# Reading a Nanobody Interface, One Mutation at a Time

The target is a pyridoxamine 5'-phosphate oxidase N-terminal domain-containing protein from Lactobacillales, and the chain used here may be only one domain of it. Proteins of this family are commonly associated with flavin binding.

Target sequence: MMNETFLEVMRHEGAVTIISSSENAPGFHAVNTWNSYVQISGDKLYIPAAGMHSVQQDIEKNNQVMLTVGSKEVIGTVGPGAGFHLHGTAEFITGGPIFNEMKEKFPFLSRVLQITVTEIDQKI

The site combines several surfaces. One helix offers Leu7, Met10 and Arg11, with the acidic Glu4 and Glu8 close by. Strand residues Gln39, Ile40, Ser41 and Tyr46 add exposed backbone and a mostly polar surface. A second helix brings Glu101, Met102, Glu104 and Lys105, followed by Phe106 and Pro107 in a loop. A binder therefore meets both charges, oily patches and a strand edge.

The binder is a nanobody, numbered sequentially along its chain rather than by an antibody scheme.

Starting sequence: QVQLQESGGGLVQAGGSLRLSCAASGTIRDLNQMGWYRQAPGKERELVAGIFLGGGTSYADSVKSRFTISRDNAKNTVYLQMNSLKPEDTAVYYCAASDIYSGPKLYWGQGTQVTVSS

Structure prediction before any mutation:
Amino acid sequence: MMNETFLEVMRHEGAVTIISSSENAPGFHAVNTWNSYVQISGDKLYIPAAGMHSVQQDIEKNNQVMLTVGSKEVIGTVGPGAGFHLHGTAEFITGGPIFNEMKEKFPFLSRVLQITVTEIDQKI
Amino acid sequence: QVQLQESGGGLVQAGGSLRLSCAASGTIRDLNQMGWYRQAPGKERELVAGIFLGGGTSYADSVKSRFTISRDNAKNTVYLQMNSLKPEDTAVYYCAASDIYSGPKLYWGQGTQVTVSS
Repeated sequence: MMNETFLEVMRHEGAVTIISSSENAPGFHAVNTWNSYVQISGDKLYIPAAGMHSVQQDIEKNNQVMLTVGSKEVIGTVGPGAGFHLHGTAEFITGGPIFNEMKEKFPFLSRVLQITVTEIDQKI
Repeated sequence: QVQLQESGGGLVQAGGSLRLSCAASGTIRDLNQMGWYRQAPGKERELVAGIFLGGGTSYADSVKSRFTISRDNAKNTVYLQMNSLKPEDTAVYYCAASDIYSGPKLYWGQGTQVTVSS
């Protein structure tokens, strides 16, 4: 699922955008985090959350999310700079072993956003 | 497997300085985050300072401006420069690291004692 070019992008700092679907205008919400905050295990991503209340409300109705991520430090399909769209399903974790491990790394978090990645598309 | 070895702990008078080192061995290119944690007797282990592969750093408020974390990627070694030490900095200091593949899991060193006397 996770390919080597995506993993190489994640070895560099960058911004991650997380987009959730909403029934209300404008039809979506977007929040940002950092490449370095995203913890990868198999097809799962774990992201520390301190806010993200609109994302939390959105995924209660439609748990599909899209993420964008990139780095100018990685060679992409047309030259310097690689970027990806990820699709997956999201849920928040509020306790248990994953929560405890994440809390130790990111003391500011109140919840962990888990994303099960279903599709990874290199765009550049 | 990643193995972490701390060094540089010891006894120091208040106001003094120590430099902790942590060398990582094993699969080295995949480490994306390293850091220092500390645990005083009867207290929970707490993050002191962290450094990401890209160079970003974070610090606990209690050590801000007194401690500096740095990383030598060629040696896969992280350092904690501790200045203006106070008795309340007395703790076992643990090096920790994560790789890009293991999710939230941290690998831990065995710890090094830092004791700050008045």

Its framework residues Tyr37, Arg45, Leu47 and Trp108 are modelled against target Glu104 and Pro107, while its three CDR loops cover the rest. Structures and binding effects alike are computed, drawn from a prediction model's own judgement of the interface, and none is measured. At each step, a mutation is compared with the parent sequence, meaning the best design so far. Try to answer each question before reading on.

## Step 1: D30L

Asp30 sits in CDR1 of the binder. What happens when this acidic residue becomes the oily Leu?

Prediction: D30L underperforms the parent sequence in silico, so Asp30 stays. In the parent, Asp30 forms a salt bridge with target Arg11. Leu30 still packs against Arg11 but has no charge to pair with it, which probably explains the loss. Elsewhere, binder Tyr101 gives up its hydrogen bond to Arg11, while Phe52 gains contact with target Phe106.

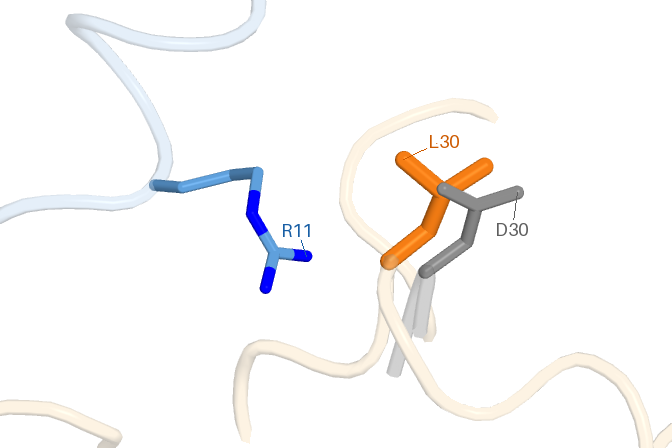
Close-up of D30L with target Arg11 in blue, the old side chain in gray and the new one in orange. Dashes in these pictures mark polar contacts in a single prediction; the text counts only contacts that most of the models share.

## Step 2: S102R

Ser102 lies in CDR3, near the target's strand residues Ile40 and Ser41. Can a long, positively charged Arg take its place?

Prediction: S102R underperforms by a wide margin in silico, and the parent sequence is unchanged. Ser102 makes only slight contact with Ile40 and Ser41. With Arg102 the model finds no placement it trusts, so no new contacts can be read. The much larger, charged side chain may simply be hard to accommodate here.

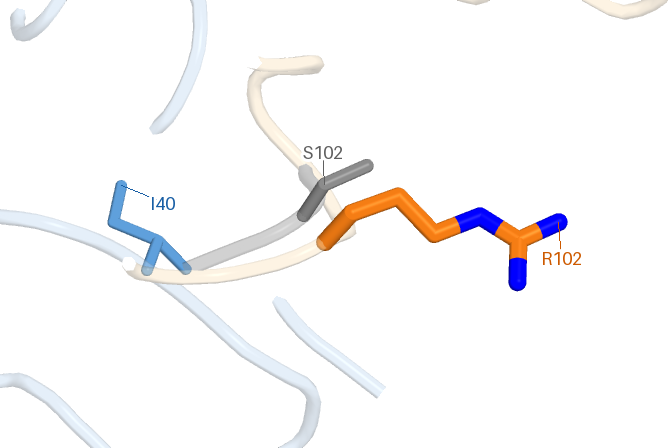
Close-up of S102R with target Ile40.

## Step 3: R29W

Arg29, in CDR1, faces a mixed neighborhood of target charges. How does the bulky, aromatic Trp do instead?

Prediction: R29W falls far short of the parent sequence in silico and is dropped. Arg29 forms salt bridges with target Glu4 and Glu8, though it also sits near the like-charged Arg11. Trp29 yields no reliable pose. One likely factor is that a large neutral ring cannot replace the pairing with the two glutamates.

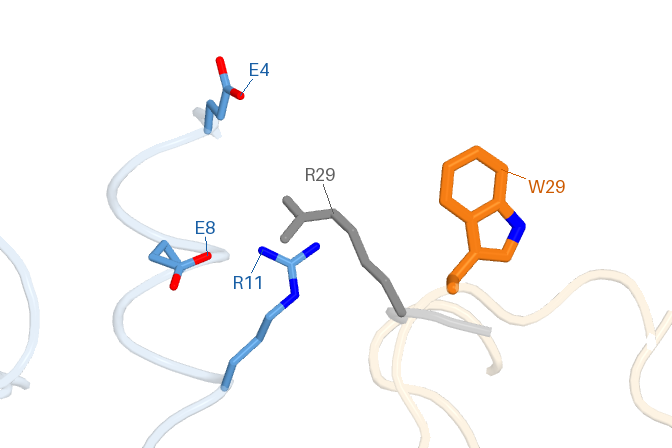
Close-up of R29W with target Glu4, Glu8 and Arg11.

## Step 4: P104D

Pro104 is a CDR3 residue close to the target's second helix. What does a switch to the acidic Asp do?

Prediction: P104D greatly underperforms in silico, leaving Pro104 in the parent sequence. Pro104 packs against target Tyr46, Ile98, Glu101 and Met102. The model cannot place the Asp104 design with confidence. A plausible reason is that a small charged group is a poor substitute for proline's nonpolar surface.

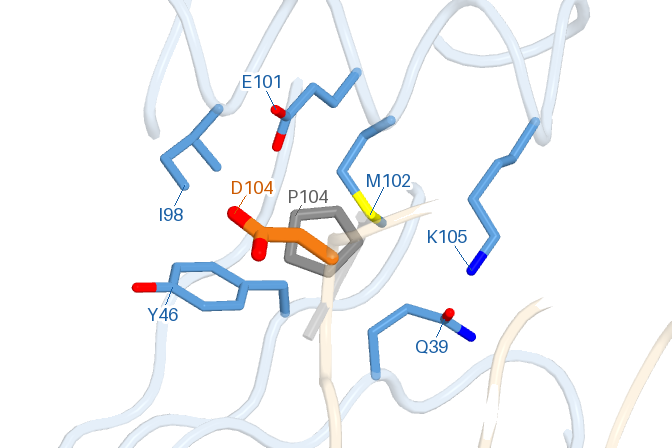
Close-up of P104D, laid onto the earlier design's pose, with target residues including Tyr46, Ile98, Glu101 and Met102.

## Step 5: Y101V

Tyr101, also in CDR3, reaches the target's first helix. Does the smaller, purely nonpolar Val serve as well?

Prediction: Y101V outperforms the parent sequence in silico and is carried forward. Tyr101 packs on target Leu7 and hydrogen-bonds to Arg11; Val101 keeps only the Leu7 packing. Meanwhile, binder Asn32 gains a hydrogen bond to the backbone of target Ser36 and packs on it, and Phe52 gains contact with Phe106. Perhaps a compact nonpolar side chain is enough beside Leu7, and the new contacts outweigh the lost hydrogen bond.

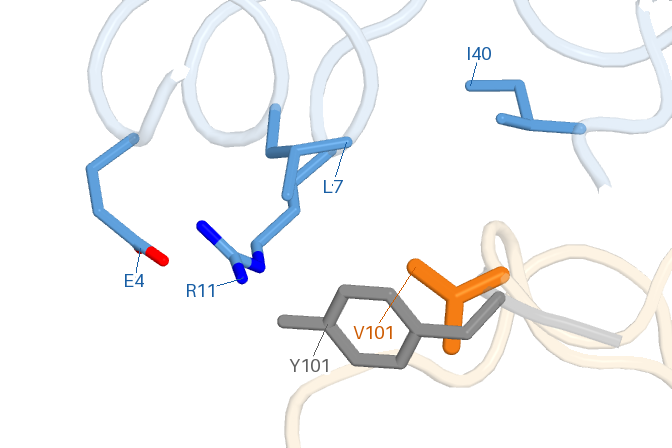
Close-up of Y101V with target Glu4, Leu7, Arg11 and Ile40.

## Step 6: L106D

Leu106 sits near the end of CDR3, beside target Lys105. Would an acidic Asp be a better neighbor for that lysine?

Prediction: L106D underperforms heavily in silico, and the parent sequence keeps Leu106. Leu106 packs along Lys105. Opposite charges might suggest a salt bridge, but the model offers no dependable pose for Asp106, so none can be claimed. The likely cost is the nonpolar surface that Leu provides.

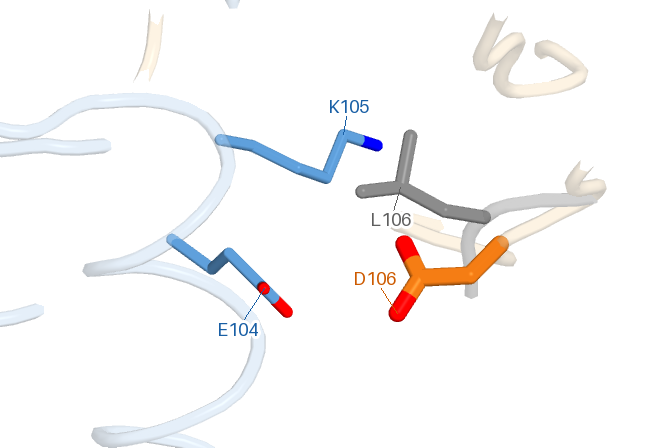
Close-up of L106D, laid onto the earlier design's pose, with target Glu104 and Lys105.

## Step 7: I100W

Ile100 is a CDR3 residue set against the target's first helix. What if the much larger Trp replaces it?

Prediction: I100W underperforms by a large margin in silico and is not kept. Ile100 packs on target Met10 and Arg11. Trp100 keeps both, adds Ser36, and forms hydrogen bonds with the backbones of Met10, Asn35 and Ile40. In exchange, Asn32 loses its packing on Ser36 and Val101 its packing on Leu7. This contact list does not explain so large a drop; strain from Trp's bulk is only a possibility.

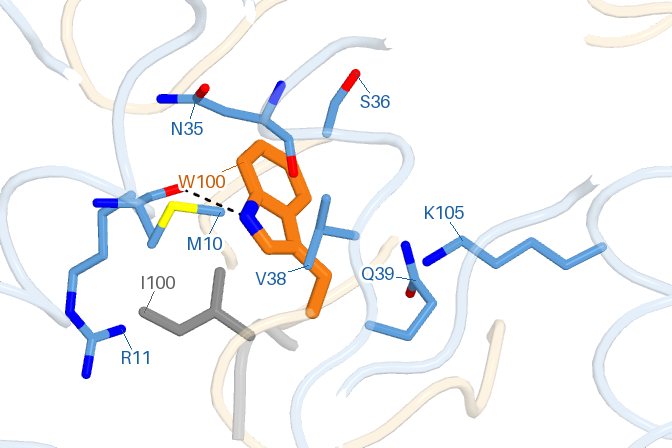
Close-up of I100W with target residues including Met10, Arg11, Asn35 and Ser36.

## Step 8: G103A

Gly103, in CDR3, lies against a target strand. Can it tolerate the single methyl group of Ala?

Prediction: G103A does far worse than the parent sequence in silico, so Gly103 remains. Its backbone forms a hydrogen bond with the backbone of target Ile40. Once Ala103 is introduced, the model no longer commits to a binding pose. Since Ala adds so little, the inference is that this spot has scant room for any side chain.

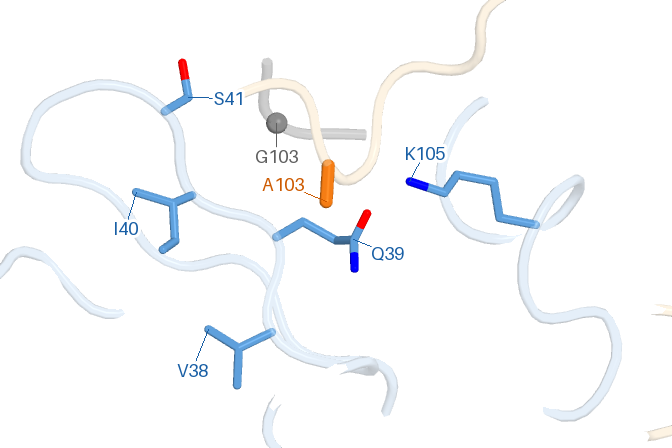
Close-up of G103A, laid onto the earlier design's pose, with target residues including Gln39, Ile40 and Ser41.

## Step 9: P104S

Pro104 returns, this time changed to Ser, which is small, polar and uncharged. Is removing the charge seen in P104D enough?

Prediction: P104S still underperforms by a wide margin in silico, and Pro104 stays. In the current parent sequence it packs on target Tyr46, Glu101 and Met102. Ser104 leaves the model without a convincing pose. Charge is therefore not the whole story at this position; the shared loss of proline's nonpolar ring is a better candidate.

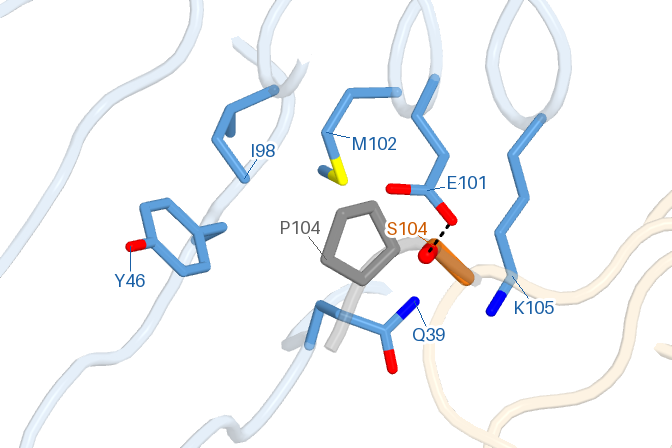
Close-up of P104S with target residues including Tyr46, Glu101 and Met102.

## Step 10: L106F

Leu106 now becomes Phe, trading one nonpolar side chain for a larger aromatic one. Does Lys105 notice?

Prediction: L106F performs on a par with the parent sequence in silico, and Leu106 is retained. Phe106 of the binder packs on target Lys105 just as Leu106 does. The backbones of Gly103 and Pro104 gain hydrogen bonds to Lys105, but Asn32 loses its contacts with Ser36 and Pro104 its packing on Glu101. These gains and losses may roughly cancel.

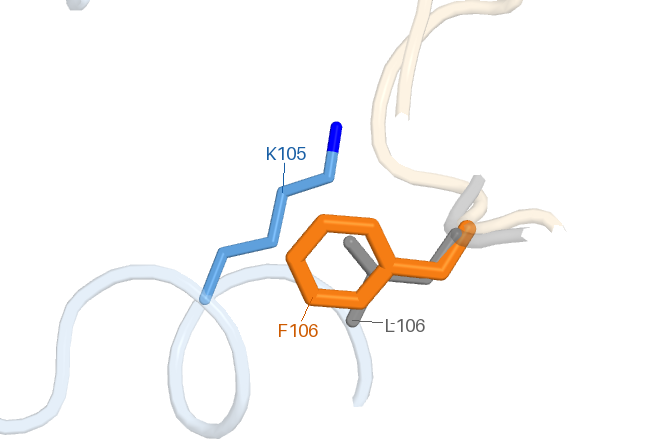
Close-up of L106F with target Lys105.

## Step 11: F52H

Phe52 is a CDR2 residue. How does His, a smaller and more polar ring, compare?

Prediction: F52H neither outperforms nor underperforms to any clear degree in silico, so Phe52 is kept. Phe52 packs on target Ser36, Tyr37 and Phe106, whereas His52 packs on His12 and Ser36. Arg29 also loses its salt bridge with Glu8, and Asn32 its contacts with Ser36. Either aromatic ring seems able to find packing here.

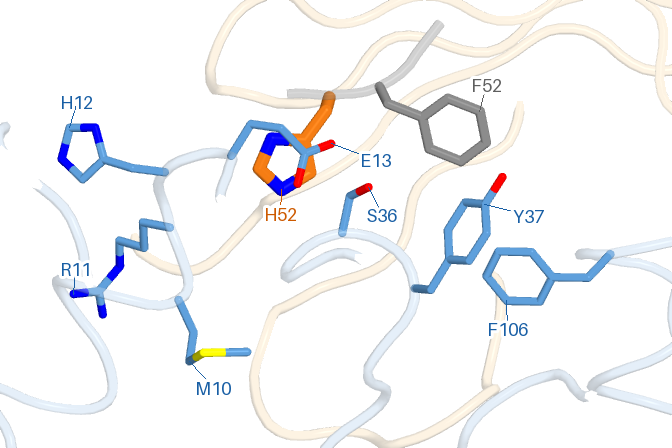
Close-up of F52H with target residues including His12, Ser36, Tyr37 and Phe106.

## Step 12: I100P

Ile100 is tested again, now as Pro, whose ring restricts the backbone. Does the loop accept it?

Prediction: I100P underperforms severely in silico, and the parent sequence stands. Ile100's packing on target Met10 and Arg11 has no readable replacement, because the pose with Pro100 is not trustworthy. Proline's rigidity may disturb the loop, though the contacts cannot confirm this.

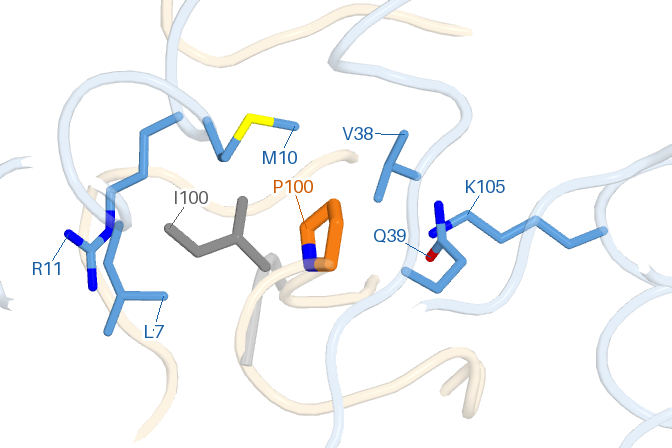
Close-up of I100P with target residues including Leu7, Met10 and Arg11.

## Step 13: V101I

Val101, inherited from step 5, becomes the slightly larger Ile. Is there anything to gain beside Leu7?

Prediction: V101I roughly equals the parent sequence in silico, and Val101 is kept. Both side chains pack on target Leu7, while Asn32 loses its packing on Ser36. The close similarity of these two nonpolar residues fits the near-tie.

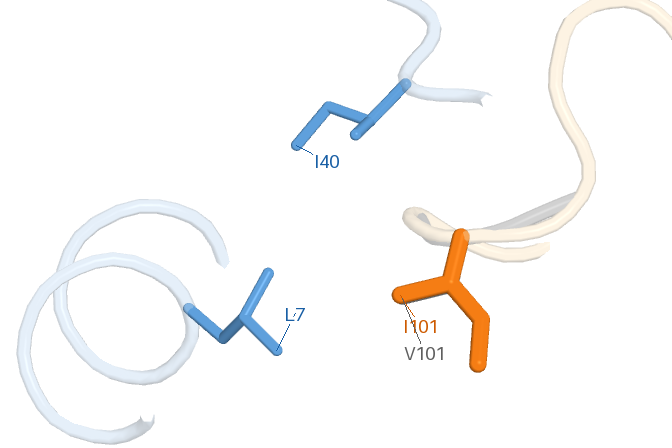
Close-up of V101I with target Leu7 and Ile40.

## Step 14: P104K

Pro104 is now changed to Lys, with a positive charge that might appeal to nearby Glu101. Does it?

Prediction: P104K underperforms by a wide margin in silico, so it is discarded. Pro104 packs on target Tyr46, Glu101 and Met102, and with Lys104 no pose is reliable enough to show a replacement. As with Asp and Ser, a polar side chain appears unable to stand in for proline.

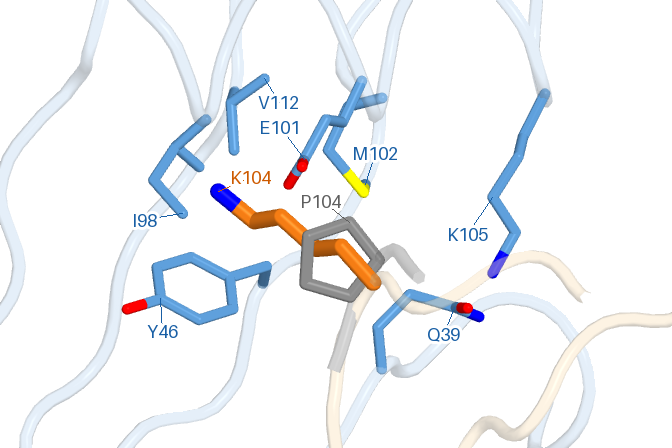
Close-up of P104K, laid onto the earlier design's pose, with target residues including Tyr46, Glu101 and Met102.

## Step 15: G103H

Gly103 is changed once more, to His, which is far larger than Ala. What becomes of the strand contact?

Prediction: G103H trails far behind the parent sequence in silico, and Gly103 stays. The glycine's backbone hydrogen bond with the backbone of target Ile40 cannot be confirmed with His103, for which the model has no firm pose. Crowding is again the simplest inference.

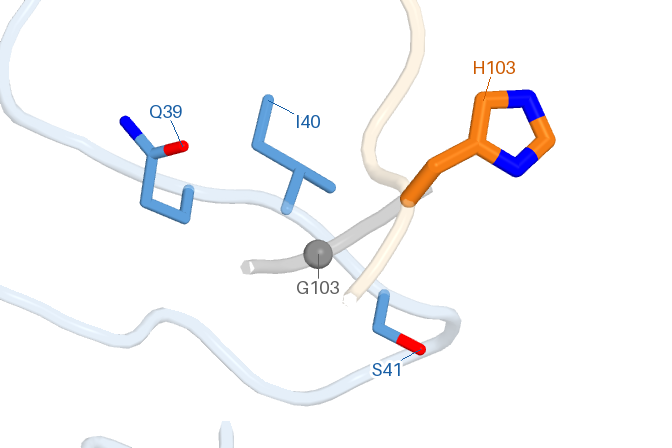
Close-up of G103H, laid onto the earlier design's pose, with target Gln39, Ile40 and Ser41.

## Step 16: S102N

Ser102 returns, replaced by Asn, which is polar, uncharged and only modestly larger. How does it fare?

Prediction: S102N outperforms the parent sequence in silico and is carried forward. Both residues share a backbone hydrogen bond with target Ile40, and Asn102 adds a hydrogen bond to Ser41. Gln33 and the backbone of Gly103 gain hydrogen bonds to Lys105, and Pro104 packs on Gln39. Asn32 loses its Ser36 contacts, and Phe52 its packing on Tyr37. Asn's extra polar reach probably helps.

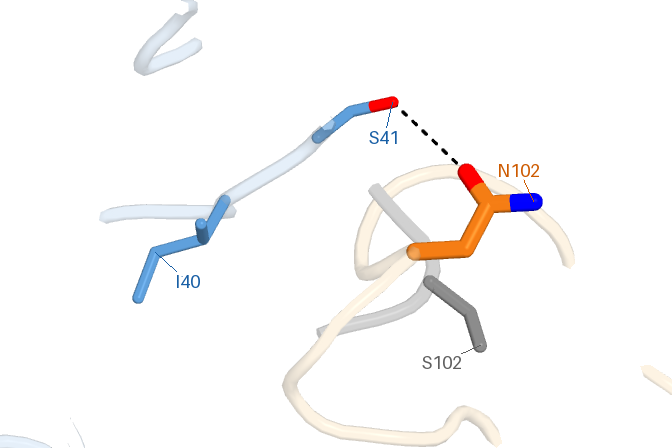
Close-up of S102N with target Ile40 and Ser41.

## Step 17: R29H

Arg29 becomes His, which is smaller and usually mostly uncharged at neutral pH. Does this suit CDR1?

Prediction: R29H outperforms the parent sequence in silico and is carried forward. In this parent, Arg29 is listed only as a like charge near target Arg11, without its earlier salt bridges. His29 has little contact with Arg11, and Leu53 loses its packing there. Easing the repulsion is a reasonable explanation.

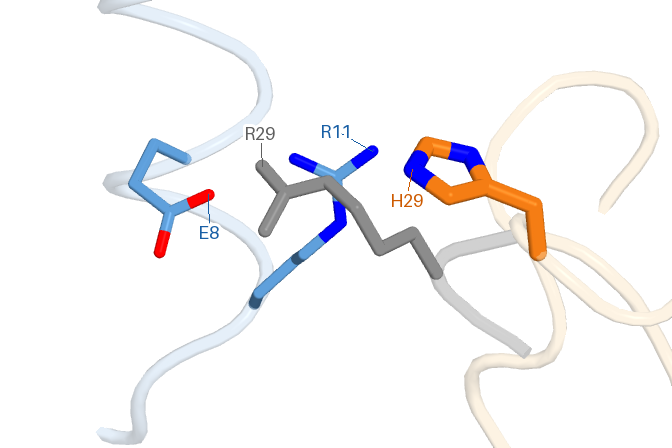
Close-up of R29H with target Glu8 and Arg11.

## The final design

The best design carries Y101V, S102N and R29H, and it outperforms the starting sequence by a wide margin in silico.

Final sequence: QVQLQESGGGLVQAGGSLRLSCAASGTIHDLNQMGWYRQAPGKERELVAGIFLGGGTSYADSVKSRFTISRDNAKNTVYLQMNSLKPEDTAVYYCAASDIVNGPKLYWGQGTQVTVSS

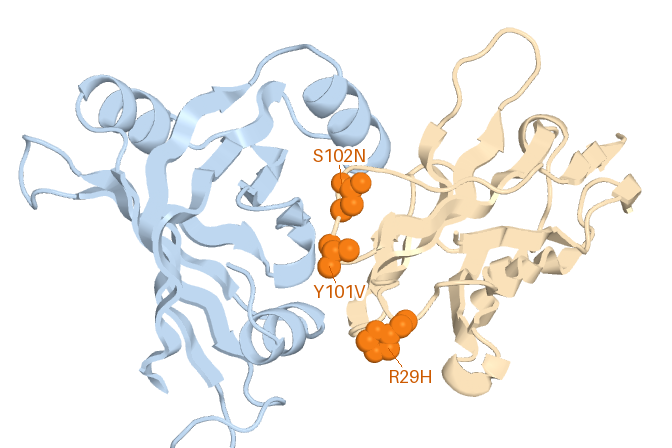
The whole final complex, with the target in pale blue, the binder in pale orange, and the side chains that differ from the start as orange spheres.

## What this target wants from a binder

The predictions favor a CDR3 that combines nonpolar packing with close backbone contact. Position 100 favors Ile against Leu7, Met10 and Arg11; Trp and Pro both fare badly. Position 101 favors a compact nonpolar side chain, with Val and Ile nearly equal. Position 102 favors the modest, polar Asn, which reaches Ser41, while Arg is strongly disfavored. Position 103 favors Gly beside Ile40, and even Ala is too much. Position 104 favors Pro against Gln39, Tyr46 and Met102, with charged or polar substitutes best avoided. Position 106 favors a nonpolar residue along Lys105, either Leu or Phe, but not Asp.

In CDR1, an acidic residue at position 30 is favored to pair with Arg11. Position 29 favors His over Arg, while Trp does poorly, so removing the positive charge is not sufficient by itself. In CDR2, position 52 accepts Phe or His.

The framework contacts of Tyr37, Arg45 and Trp108 with Glu104, and of Leu47 with Pro107, persist in the final model but are never mutated, so their importance remains untested. Whether any of these designs truly binds is unknown.